The target is 50S ribosomal protein L29 from Flavobacteriales, possibly one domain of it, and the binder is an antibody Fv.

Target sequence: MAQSLTTKKEEFDFIKGDFAAEDAQEIIRHLFTKKISFHELKSFSAQIQFGKSDQDSLDRIKILKNRMSAIEKEILIAKEQSKTVRLSSKIYIELI

Starting design: VH: QVQLQESGPGLVAPSQSLSITCTVSGFSLTDYHVNWVRQPPGKGLEWLGMILLAGTTVYNSALKSRLSISKDNSKSQVFLKMNSLHTDDTARYYCARLDGYYFDYWGQGTTLTVSS VL: DIVLTQSPASLSASVGETVTITCRASGNINNKLAWYQQKQGKSPQLLVYYASTLEDGVPSRFSGSGSGTQYSLKINSLQPDDFGSYYCQHLNVGSVTFGGGTKLEIK

A model of the two together, with the target as the first chain:
């Protein structure tokens, strides 16, 4: 069933700009580090409270580390080629 | 053989910043959380914070605004930074390894004096 | 946050005596309590973990006990090397708490 425009996701720019390689790396590391920290604290809390890890959080940490590593490799290539890095990211929010 | 060793500046003036390094051996920082604890002269132990395996930090809420803990897994080093020092920060500073819920190994500690 | 209250704050005893130090938690900590010994001028050393398990190399004259909110460290037949300070500790999510300490002095 098609939904009207009144039920669409709200969209907000989060990151938008052209950055020197060093600045892009700093932005990417800060963002991924914060996401990793959220999941690591959740897993640590589960271990402390219940003696067992939160497997979803552990899986998410692995995914985030791999993605951060892949993006950092792209930024390094840009640095080696003396290029600027364009970053763009959006947040979509929908109440369900 | 598990070992932790702190090194720091010894004497720092008020309002300046502290940097202390904990160098570990006999274990990997990817396997154990490391904590910072201090002890003012003649007083008890005060937990400052910890750094988890993936680098997440947890701080003593009373000191959080002034503390920064980081690490370099490849160098086997954990770093403590504290800003805006005052004389009440005079203490012996320890790093300690967390195993489960408890600290099984401690460094010898390094003394920080905050004085004009 | 859990608050740990140690008593007594200080204690004088003679070699050969038996002493007991207590640690009271503000809430149930399910035996997740450690005891540390700190000799004058030295780093703390783990003695007991999980309320009652002795760390390797700790003499059997040390024993830990308790459950819920009340815990004790007992030292049988005190030796000269046992004098110093003792701390209890608990790890909670988001914090680590130490008791205020008990100074054990020779009489």
């Amino acid at each position: 069933m098609a939904q009207s425009l009144t039920t669409k996701k709200e969209e907000f720019d989060f990151i938008k700009g052209d950055f020197a390689a060093e600045d892009a790396q700093e932005i990417i590391r800060h963002l991924f580090t914060k996401k990793i920290s959220f999941h690591e604290l959740k897993s640590f809390s589960a271990q402390i409270q219940f003696g067992k890890s939160d497997q979803d959080s552990l899986d998410r940490i692995k995914i985030l580390k791999n993605r951060m590593s892949a993006i950092e490799k792209e930024i390094l290539i840009a640095k080696e080629q003396s290029k600027t890095v364009r970053l763009s990211s959006k947040i979509y929010i929908e109440l369900i | 053989q598990v070992q932790l060793q702190e090194s720091g500046p010894g004497l720092v003036a008020p309002s300046q910043s502290l940097s202390i390094t904990c160098t570990v051996s006999g274990f990997s920082l990817t396997d154990y959380h490391v904590n910072w604890v201090r002890q003012p002269p003649g007083k008890g132990l005060e937990w400052l914070g910890m750094i988890l395996l993936a680098g997440t930090t947890v701080y003593n809420s009373a000191l959080k605004s002034r503390l920064s803990i980081s690490k370099d897994n490849s160098k086997s080093q954990v770093f403590l930074k504290m800003n805006s020092l005052h004389t009440d920060d005079t203490a012996r500073y320890y790093c300690a390894r967390l195993d489960g819920y408890y600290f099984d190994y401690w460094g010898q500690g390094t003394t920080l004096t905050v004085s004009s | 946050d859990i608050v740990l209250t140690q008593s007594p704050a200080s204690l004088s005893a003679s070699v050969g005596e038996t002493v007991t130090i207590t640690c009271r938690a503000s809430g149930n900590i399910n035996n997740k309590l450690a005891w540390y010994q700190q000799k004058q001028g030295k780093s703390p050393q783990l003695l007991v973990y999980y309320a009652s398990t002795l760390e390797d190399g700790v003499p059997s004259r040390f024993s830990g006990s308790g459950s819920g909110t009340q815990y004790s460290l007992k030292i049988n037949s005190l030796q000269p090397d046992d004098f110093g300070s003792y701390y209890c500790q608990h790890l909670n999510v988001g914090s680590v708490t130490f008791g205020g300490g008990t100074k054990l002095e020779i009489k």

The site is a helical surface around target Glu40, Phe44 and Ile48. Numbering runs sequentially along each chain and follows no antibody scheme. All structures and changes in binding described here are computed, not measured.

## Step 1: Two aromatics in CDR-H2

What happens with heavy-chain Leu52Trp and Leu53Tyr together?

Prediction: The variant is predicted to bind far worse than the starting design, which remains the reference, meaning the best design so far. Heavy-chain Leu52 rests against target Glu40 and Phe44, while the backbone of heavy-chain Leu53 hydrogen-bonds to Glu40. The variant cannot be placed reliably, so its contacts offer no explanation.

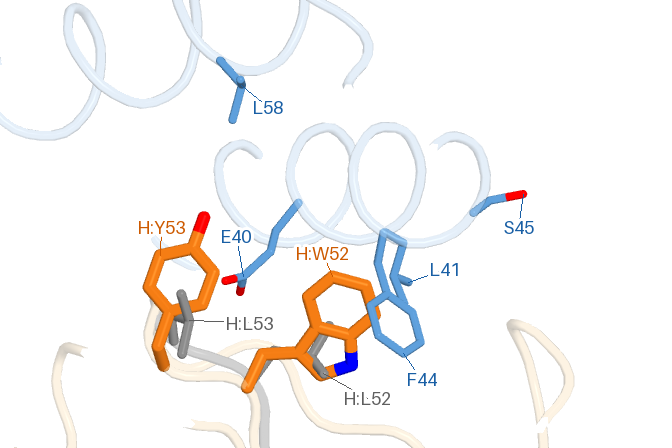
Heavy-chain Leu52Trp and Leu53Tyr are overlaid on the reference pose, with old side chains gray, new ones orange, and target residues including Glu40 and Phe44 blue. Only one of the repeated predictions is pictured each time, with dashes for its possible hydrogen bonds; some don't hold up in repeat predictions, and the text doesn't count them.

## Step 2: Heavy-chain positions 58 and 101

How does the design respond to heavy-chain Val58Lys and Tyr101Thr?

Prediction: Predicted affinity is about unchanged, and neither substitution is kept. The lysine lies against target Leu41, which valine only grazed. The threonine still meets target Ile48 but lacks tyrosine's hydrogen bond to the target Gln47 backbone, and light-chain Val93 loses contact with Ile48. Gains and losses may cancel.

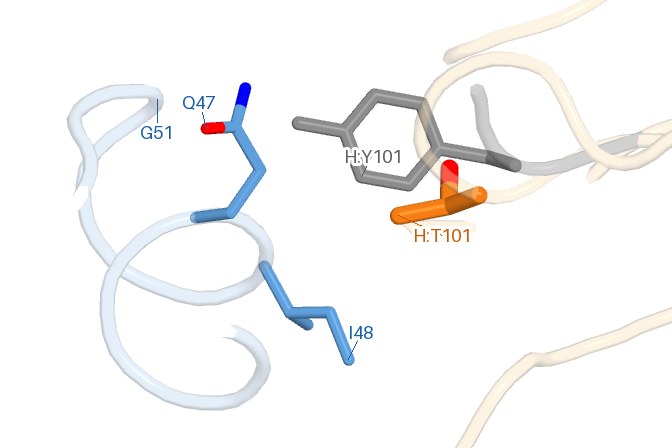
Heavy-chain Tyr101Thr is shown beside target Gln47, Ile48 and Gly51.

## Step 3: A methyl group in CDR-H3

What does heavy-chain Gly100Ala do?

Prediction: The modelled interaction gets much weaker, so glycine stays. It only brushes target Ile48, and the variant has no dependable pose. Glycine may allow a loop shape or a close approach that alanine cannot, though the contacts do not establish this.

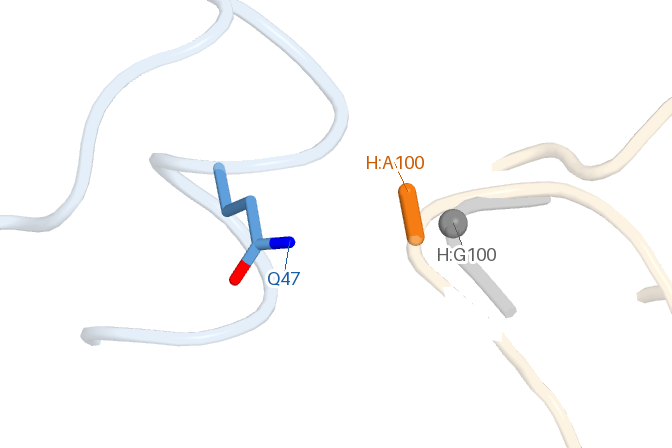
Heavy-chain Gly100Ala appears with target Gln47.

## Step 4: Both CDR3 loops

What follows from pairing heavy-chain Tyr101Asn with light-chain Asn92Thr?

Prediction: This design is predicted to bind better and becomes the reference. Heavy-chain Asn101 stays against target Ile48 and hydrogen-bonds to its backbone, whereas tyrosine bonded to the backbone of target Gln47. Light-chain Lys32 gains a hydrogen bond to the target Gln49 backbone, while light-chain Val93 leaves Ile48.

Light-chain residue 92 has only marginal contact with Ile48 before and after. The new backbone bonds plausibly explain the gain, but neither substitution can be credited alone.

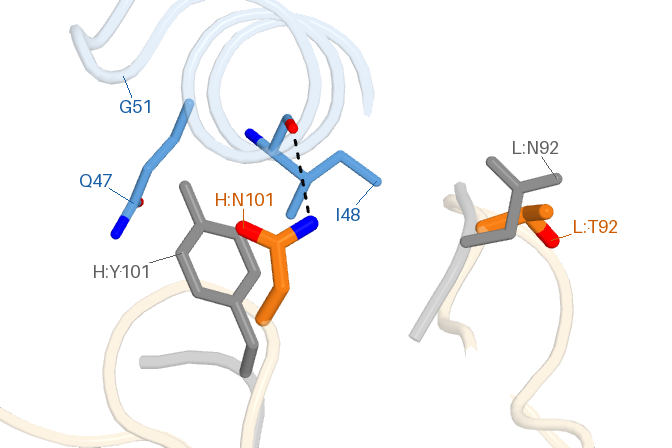
Heavy-chain Tyr101Asn and light-chain Asn92Thr are drawn with target Gln47, Ile48 and Gly51.

## Step 5: Histidine in CDR-H2

How does heavy-chain Leu52His fare?

Prediction: Predicted affinity decreases sharply, and the reference stands. No trustworthy pose emerges to compare with leucine's packing against target Glu40 and Phe44. A flat, polar ring may be a poor match for the space that leucine fills beside the phenylalanine.

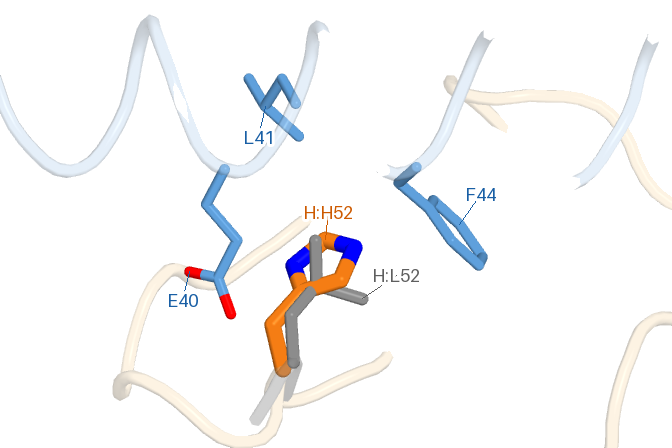
Heavy-chain Leu52His is shown near target Glu40, Leu41 and Phe44.

## Step 6: Tyrosine in CDR-L1

What is the effect of light-chain Lys32Tyr?

Prediction: The predicted effect is strongly negative, so lysine is retained. In the reference it lies along target Gln49 and hydrogen-bonds to that residue's backbone. A rigid ring probably cannot mimic lysine's flexible reach, although the variant's pose is too uncertain to confirm it.

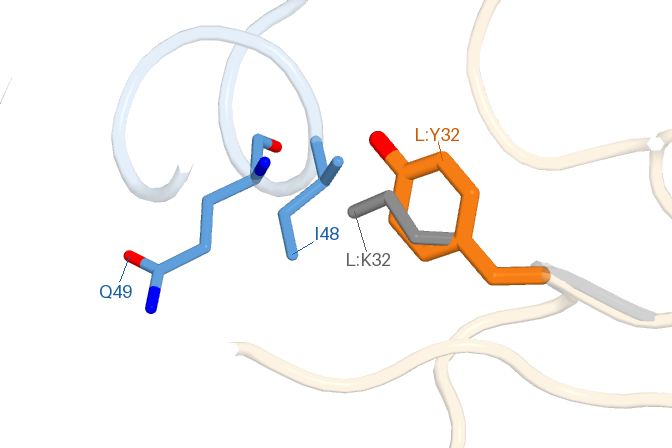
Light-chain Lys32Tyr is laid onto the reference pose beside target Ile48 and Gln49.

## Step 7: Serine in CDR-H2

Does heavy-chain Thr56Ser, which removes one methyl group, change anything?

Prediction: The variant is predicted to bind far more weakly and is set aside. Serine preserves the hydrogen bonds and packing with target Ser37 and Glu40 but loses threonine's contact with target Leu41. Across the site, heavy-chain Asn101 loses both its bond and its packing with target Ile48. The methyl may help seat the whole antibody by resting against the leucine.

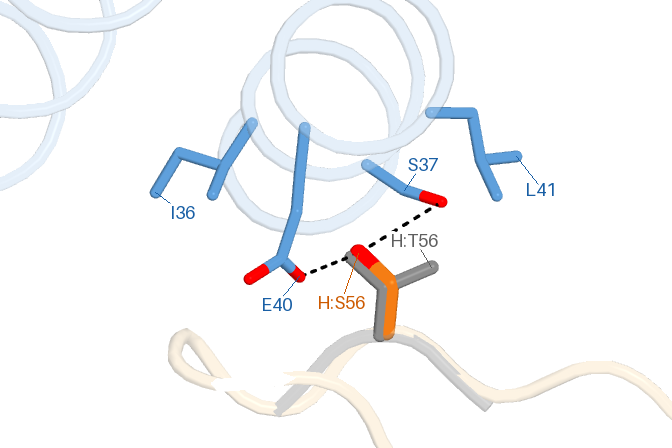
Heavy-chain Thr56Ser appears among target Ile36, Ser37, Glu40 and Leu41.

## Step 8: Asparagine in CDR-H2

What comes of heavy-chain Leu52Asn?

Prediction: The modelled interaction becomes far weaker, leaving the reference unchanged. Asparagine is close to leucine in size, but its polar amide is presumably a poor replacement for hydrocarbon against target Phe44. The variant yields no reliable pose in which to check this.

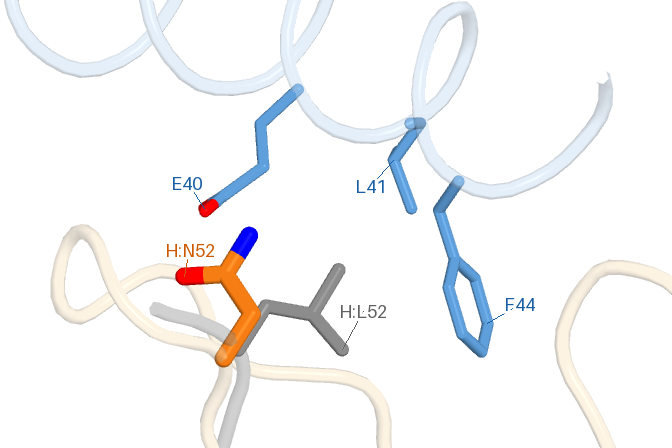
Heavy-chain Leu52Asn is superimposed on the reference pose with target Glu40, Leu41 and Phe44.

## Step 9: A hydrophobic pair

How do heavy-chain Leu52Val and Leu53Phe compare with the two leucines?

Prediction: The design is predicted to bind much worse, and both leucines stay. Its placement is uncertain. Valine may be too short to reproduce the packing against target Glu40 and Phe44, or the new phenylalanine may disturb the loop's backbone bond to Glu40.

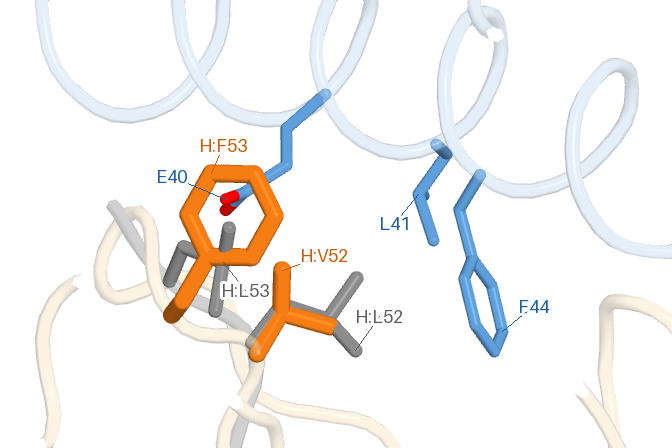
Heavy-chain Leu52Val and Leu53Phe are overlaid on the reference pose near target Glu40, Leu41 and Phe44.

## Step 10: Branched side chains

What happens when heavy-chain Thr56Val accompanies light-chain Val93Ile?

Prediction: There is a large decrease in predicted affinity, and neither is carried forward. Valine keeps threonine's packing and its backbone bond to target Glu40, but without a hydroxyl it loses the side-chain hydrogen bonds to target Ser37 and Glu40.

Light-chain Ile93 reaches target Leu41 as well as Phe44 and Ser45. Heavy-chain His33 also gains a hydrogen bond to target Gln47, and the heavy-chain Gly55 backbone gains one to Glu40. The lost hydroxyl may outweigh these additions, though the isoleucine could share the blame.

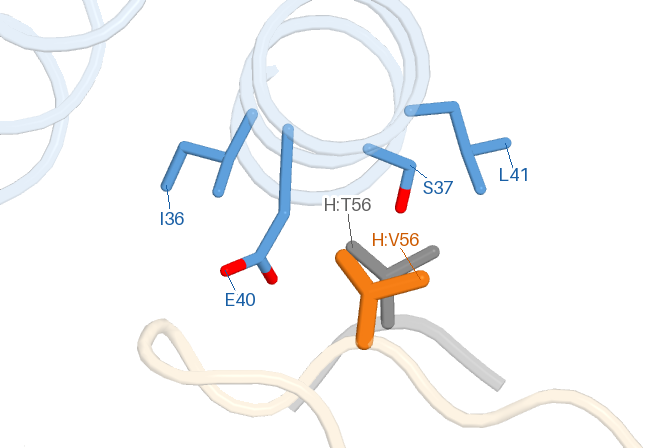
Heavy-chain Thr56Val is drawn with target Ile36, Ser37, Glu40 and Leu41.

## Step 11: Arginine and proline

Which way do heavy-chain Leu98Arg and light-chain Thr92Pro move the design?

Prediction: Their predicted effect is negative, so the reference holds. Arginine still contacts target Phe44, and proline, like threonine, hardly meets target Ile48. Light-chain Val93 regains Ile48, but heavy-chain Asn101 loses its bond and packing there, and light-chain Lys32 loses its bond to the target Gln49 backbone. Either substitution might shift the loops enough to break these bonds.

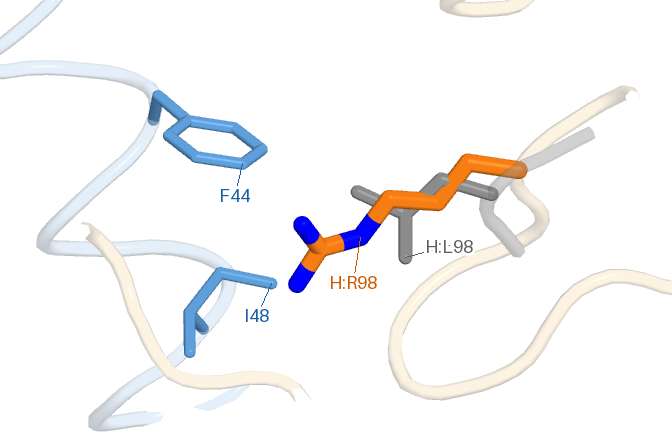
Heavy-chain Leu98Arg is shown with target Phe44 and Ile48.

## Step 12: Phenylalanine and tyrosine

What about heavy-chain Leu52Phe with Leu53Tyr?

Prediction: This variant is predicted to bind more weakly and is not kept. Phenylalanine adds target Leu41 to leucine's contacts with Glu40 and Phe44. Tyrosine preserves the backbone bond to target Glu40, and heavy-chain Ala54 now leans on that residue too. However, heavy-chain Asn101 loses its bond to the target Ile48 backbone, suggesting that extra bulk at one end of the site unsettles the other.

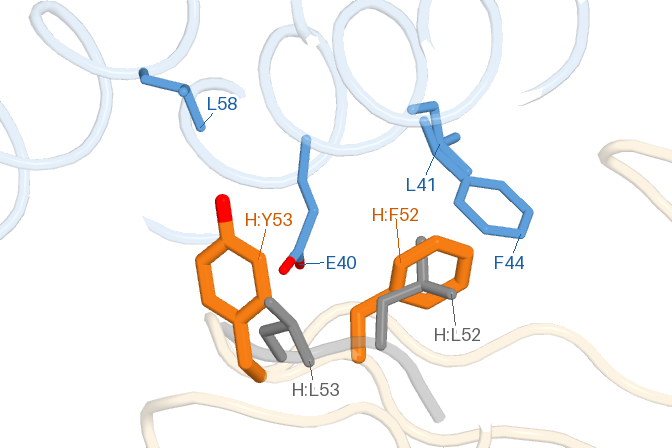
Heavy-chain Leu52Phe and Leu53Tyr appear with target Glu40, Leu41, Phe44 and Leu58.

## Step 13: Heavy-chain position 54

What does heavy-chain Ala54Tyr do to the interaction?

Prediction: Predicted affinity increases, making this the new reference. Alanine offered only a backbone hydrogen bond to target Glu40. Tyrosine keeps it and settles against target Glu40, Ile61 and Lys65. Its ring probably helps by covering the isoleucine and the hydrocarbon portions of the two charged side chains.

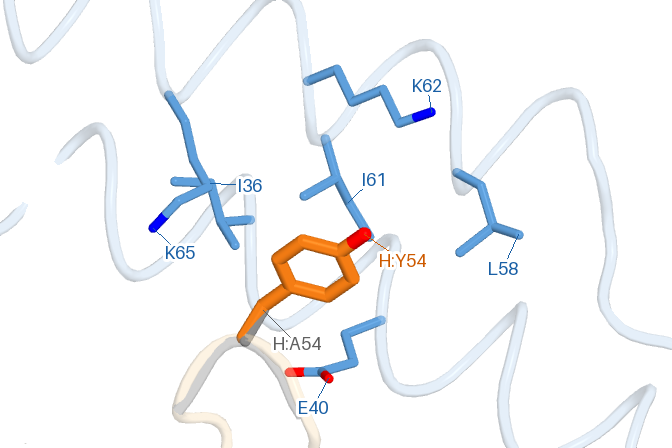
Heavy-chain Ala54Tyr is shown among target residues including Glu40, Ile61 and Lys65.

## Step 14: Heavy-chain positions 54 and 101

How does heavy-chain Tyr54Leu fare together with heavy-chain Asn101Tyr?

Prediction: The modelled interaction gets far weaker, and the reference is retained. Leucine touches the same target residues as the tyrosine it replaces. Heavy-chain Tyr101 moves its hydrogen bond from the target Ile48 backbone back to that of Gln47, and light-chain Lys32 loses its bond to target Gln49.

Heavy-chain Thr56 also loses target Leu41, while light-chain Val93 trades target Phe44 for Ile48 and Gln49. This partial reversal of step 4 may explain the drop, but the loss of the ring at heavy-chain 54 could contribute.

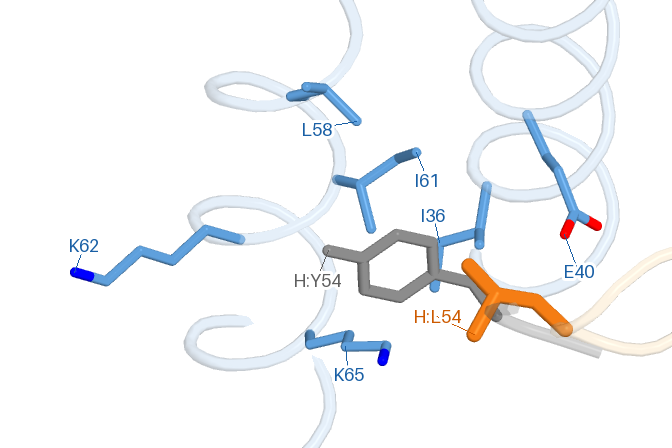
Heavy-chain Tyr54Leu is drawn with target residues including Glu40, Ile61 and Lys65.

## Step 15: Glutamate and glutamine

What results from heavy-chain Leu53Glu and Thr56Gln?

Prediction: The design is predicted to bind far worse, so neither substitution is adopted. Both original residues hydrogen-bond to target Glu40. The new glutamate may repel it, and glutamine may be too long for threonine's place beside target Ser37. Without a credible pose, both ideas remain tentative.

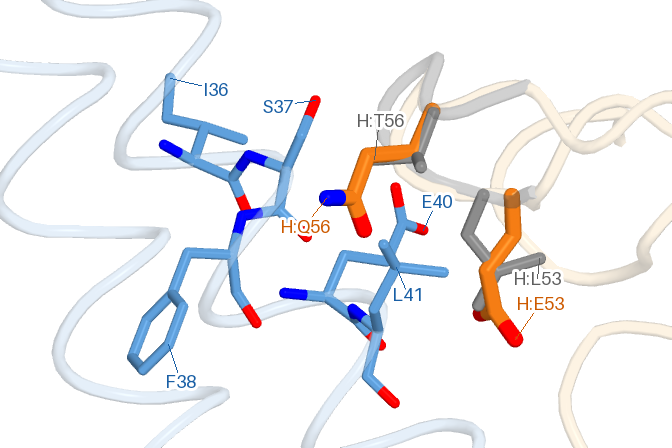
Heavy-chain Leu53Glu and Thr56Gln are laid onto the reference pose near target Ser37, Glu40 and Leu41.

## The final design

The best design comes from step 13 and carries heavy-chain Ala54Tyr and Tyr101Asn with light-chain Asn92Thr. It is predicted to bind far more tightly than the start, with moderate confidence in its modelled interface.

Final sequence: VH: QVQLQESGPGLVAPSQSLSITCTVSGFSLTDYHVNWVRQPPGKGLEWLGMILLYGTTVYNSALKSRLSISKDNSKSQVFLKMNSLHTDDTARYYCARLDGNYFDYWGQGTTLTVSS VL: DIVLTQSPASLSASVGETVTITCRASGNINNKLAWYQQKQGKSPQLLVYYASTLEDGVPSRFSGSGSGTQYSLKINSLQPDDFGSYYCQHLTVGSVTFGGGTKLEIK

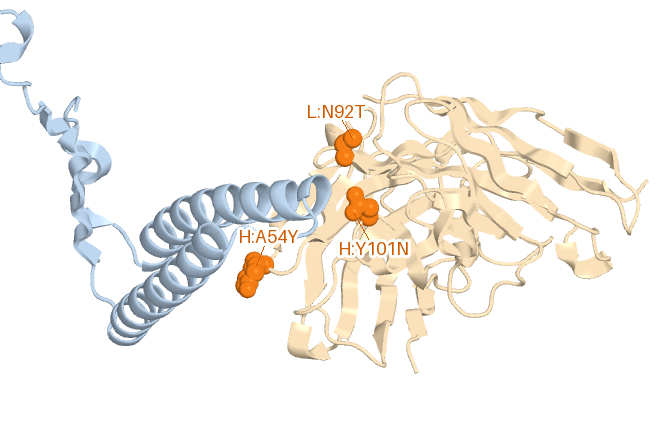
The final complex has the target in pale blue, the binder in pale orange, and the side chains that differ from the start as orange spheres.

## What this target wants

Around target Ser37, Glu40 and Leu41, the predictions favor backbone hydrogen bonds from CDR-H2 and a threonine at heavy-chain 56, which supplies both a hydroxyl and a methyl. Tyrosine at heavy-chain 54 extends the interface to target Ile61 and Lys65.

Target Phe44 is surrounded by heavy-chain His33, Met50, Leu52 and Leu98 and light-chain Val93, a mostly hydrophobic set. At target Ile48 and Gln49, the favored design combines packing from light-chain Leu91 with side chains that donate hydrogen bonds to the target backbone, heavy-chain Asn101 and light-chain Lys32.

The predictions argue against replacing heavy-chain Leu52, Thr56 or Gly100, or light-chain Lys32, although some of that evidence comes from paired substitutions. They also disfavor added packing that comes at the cost of hydrogen bonds at either end of the site.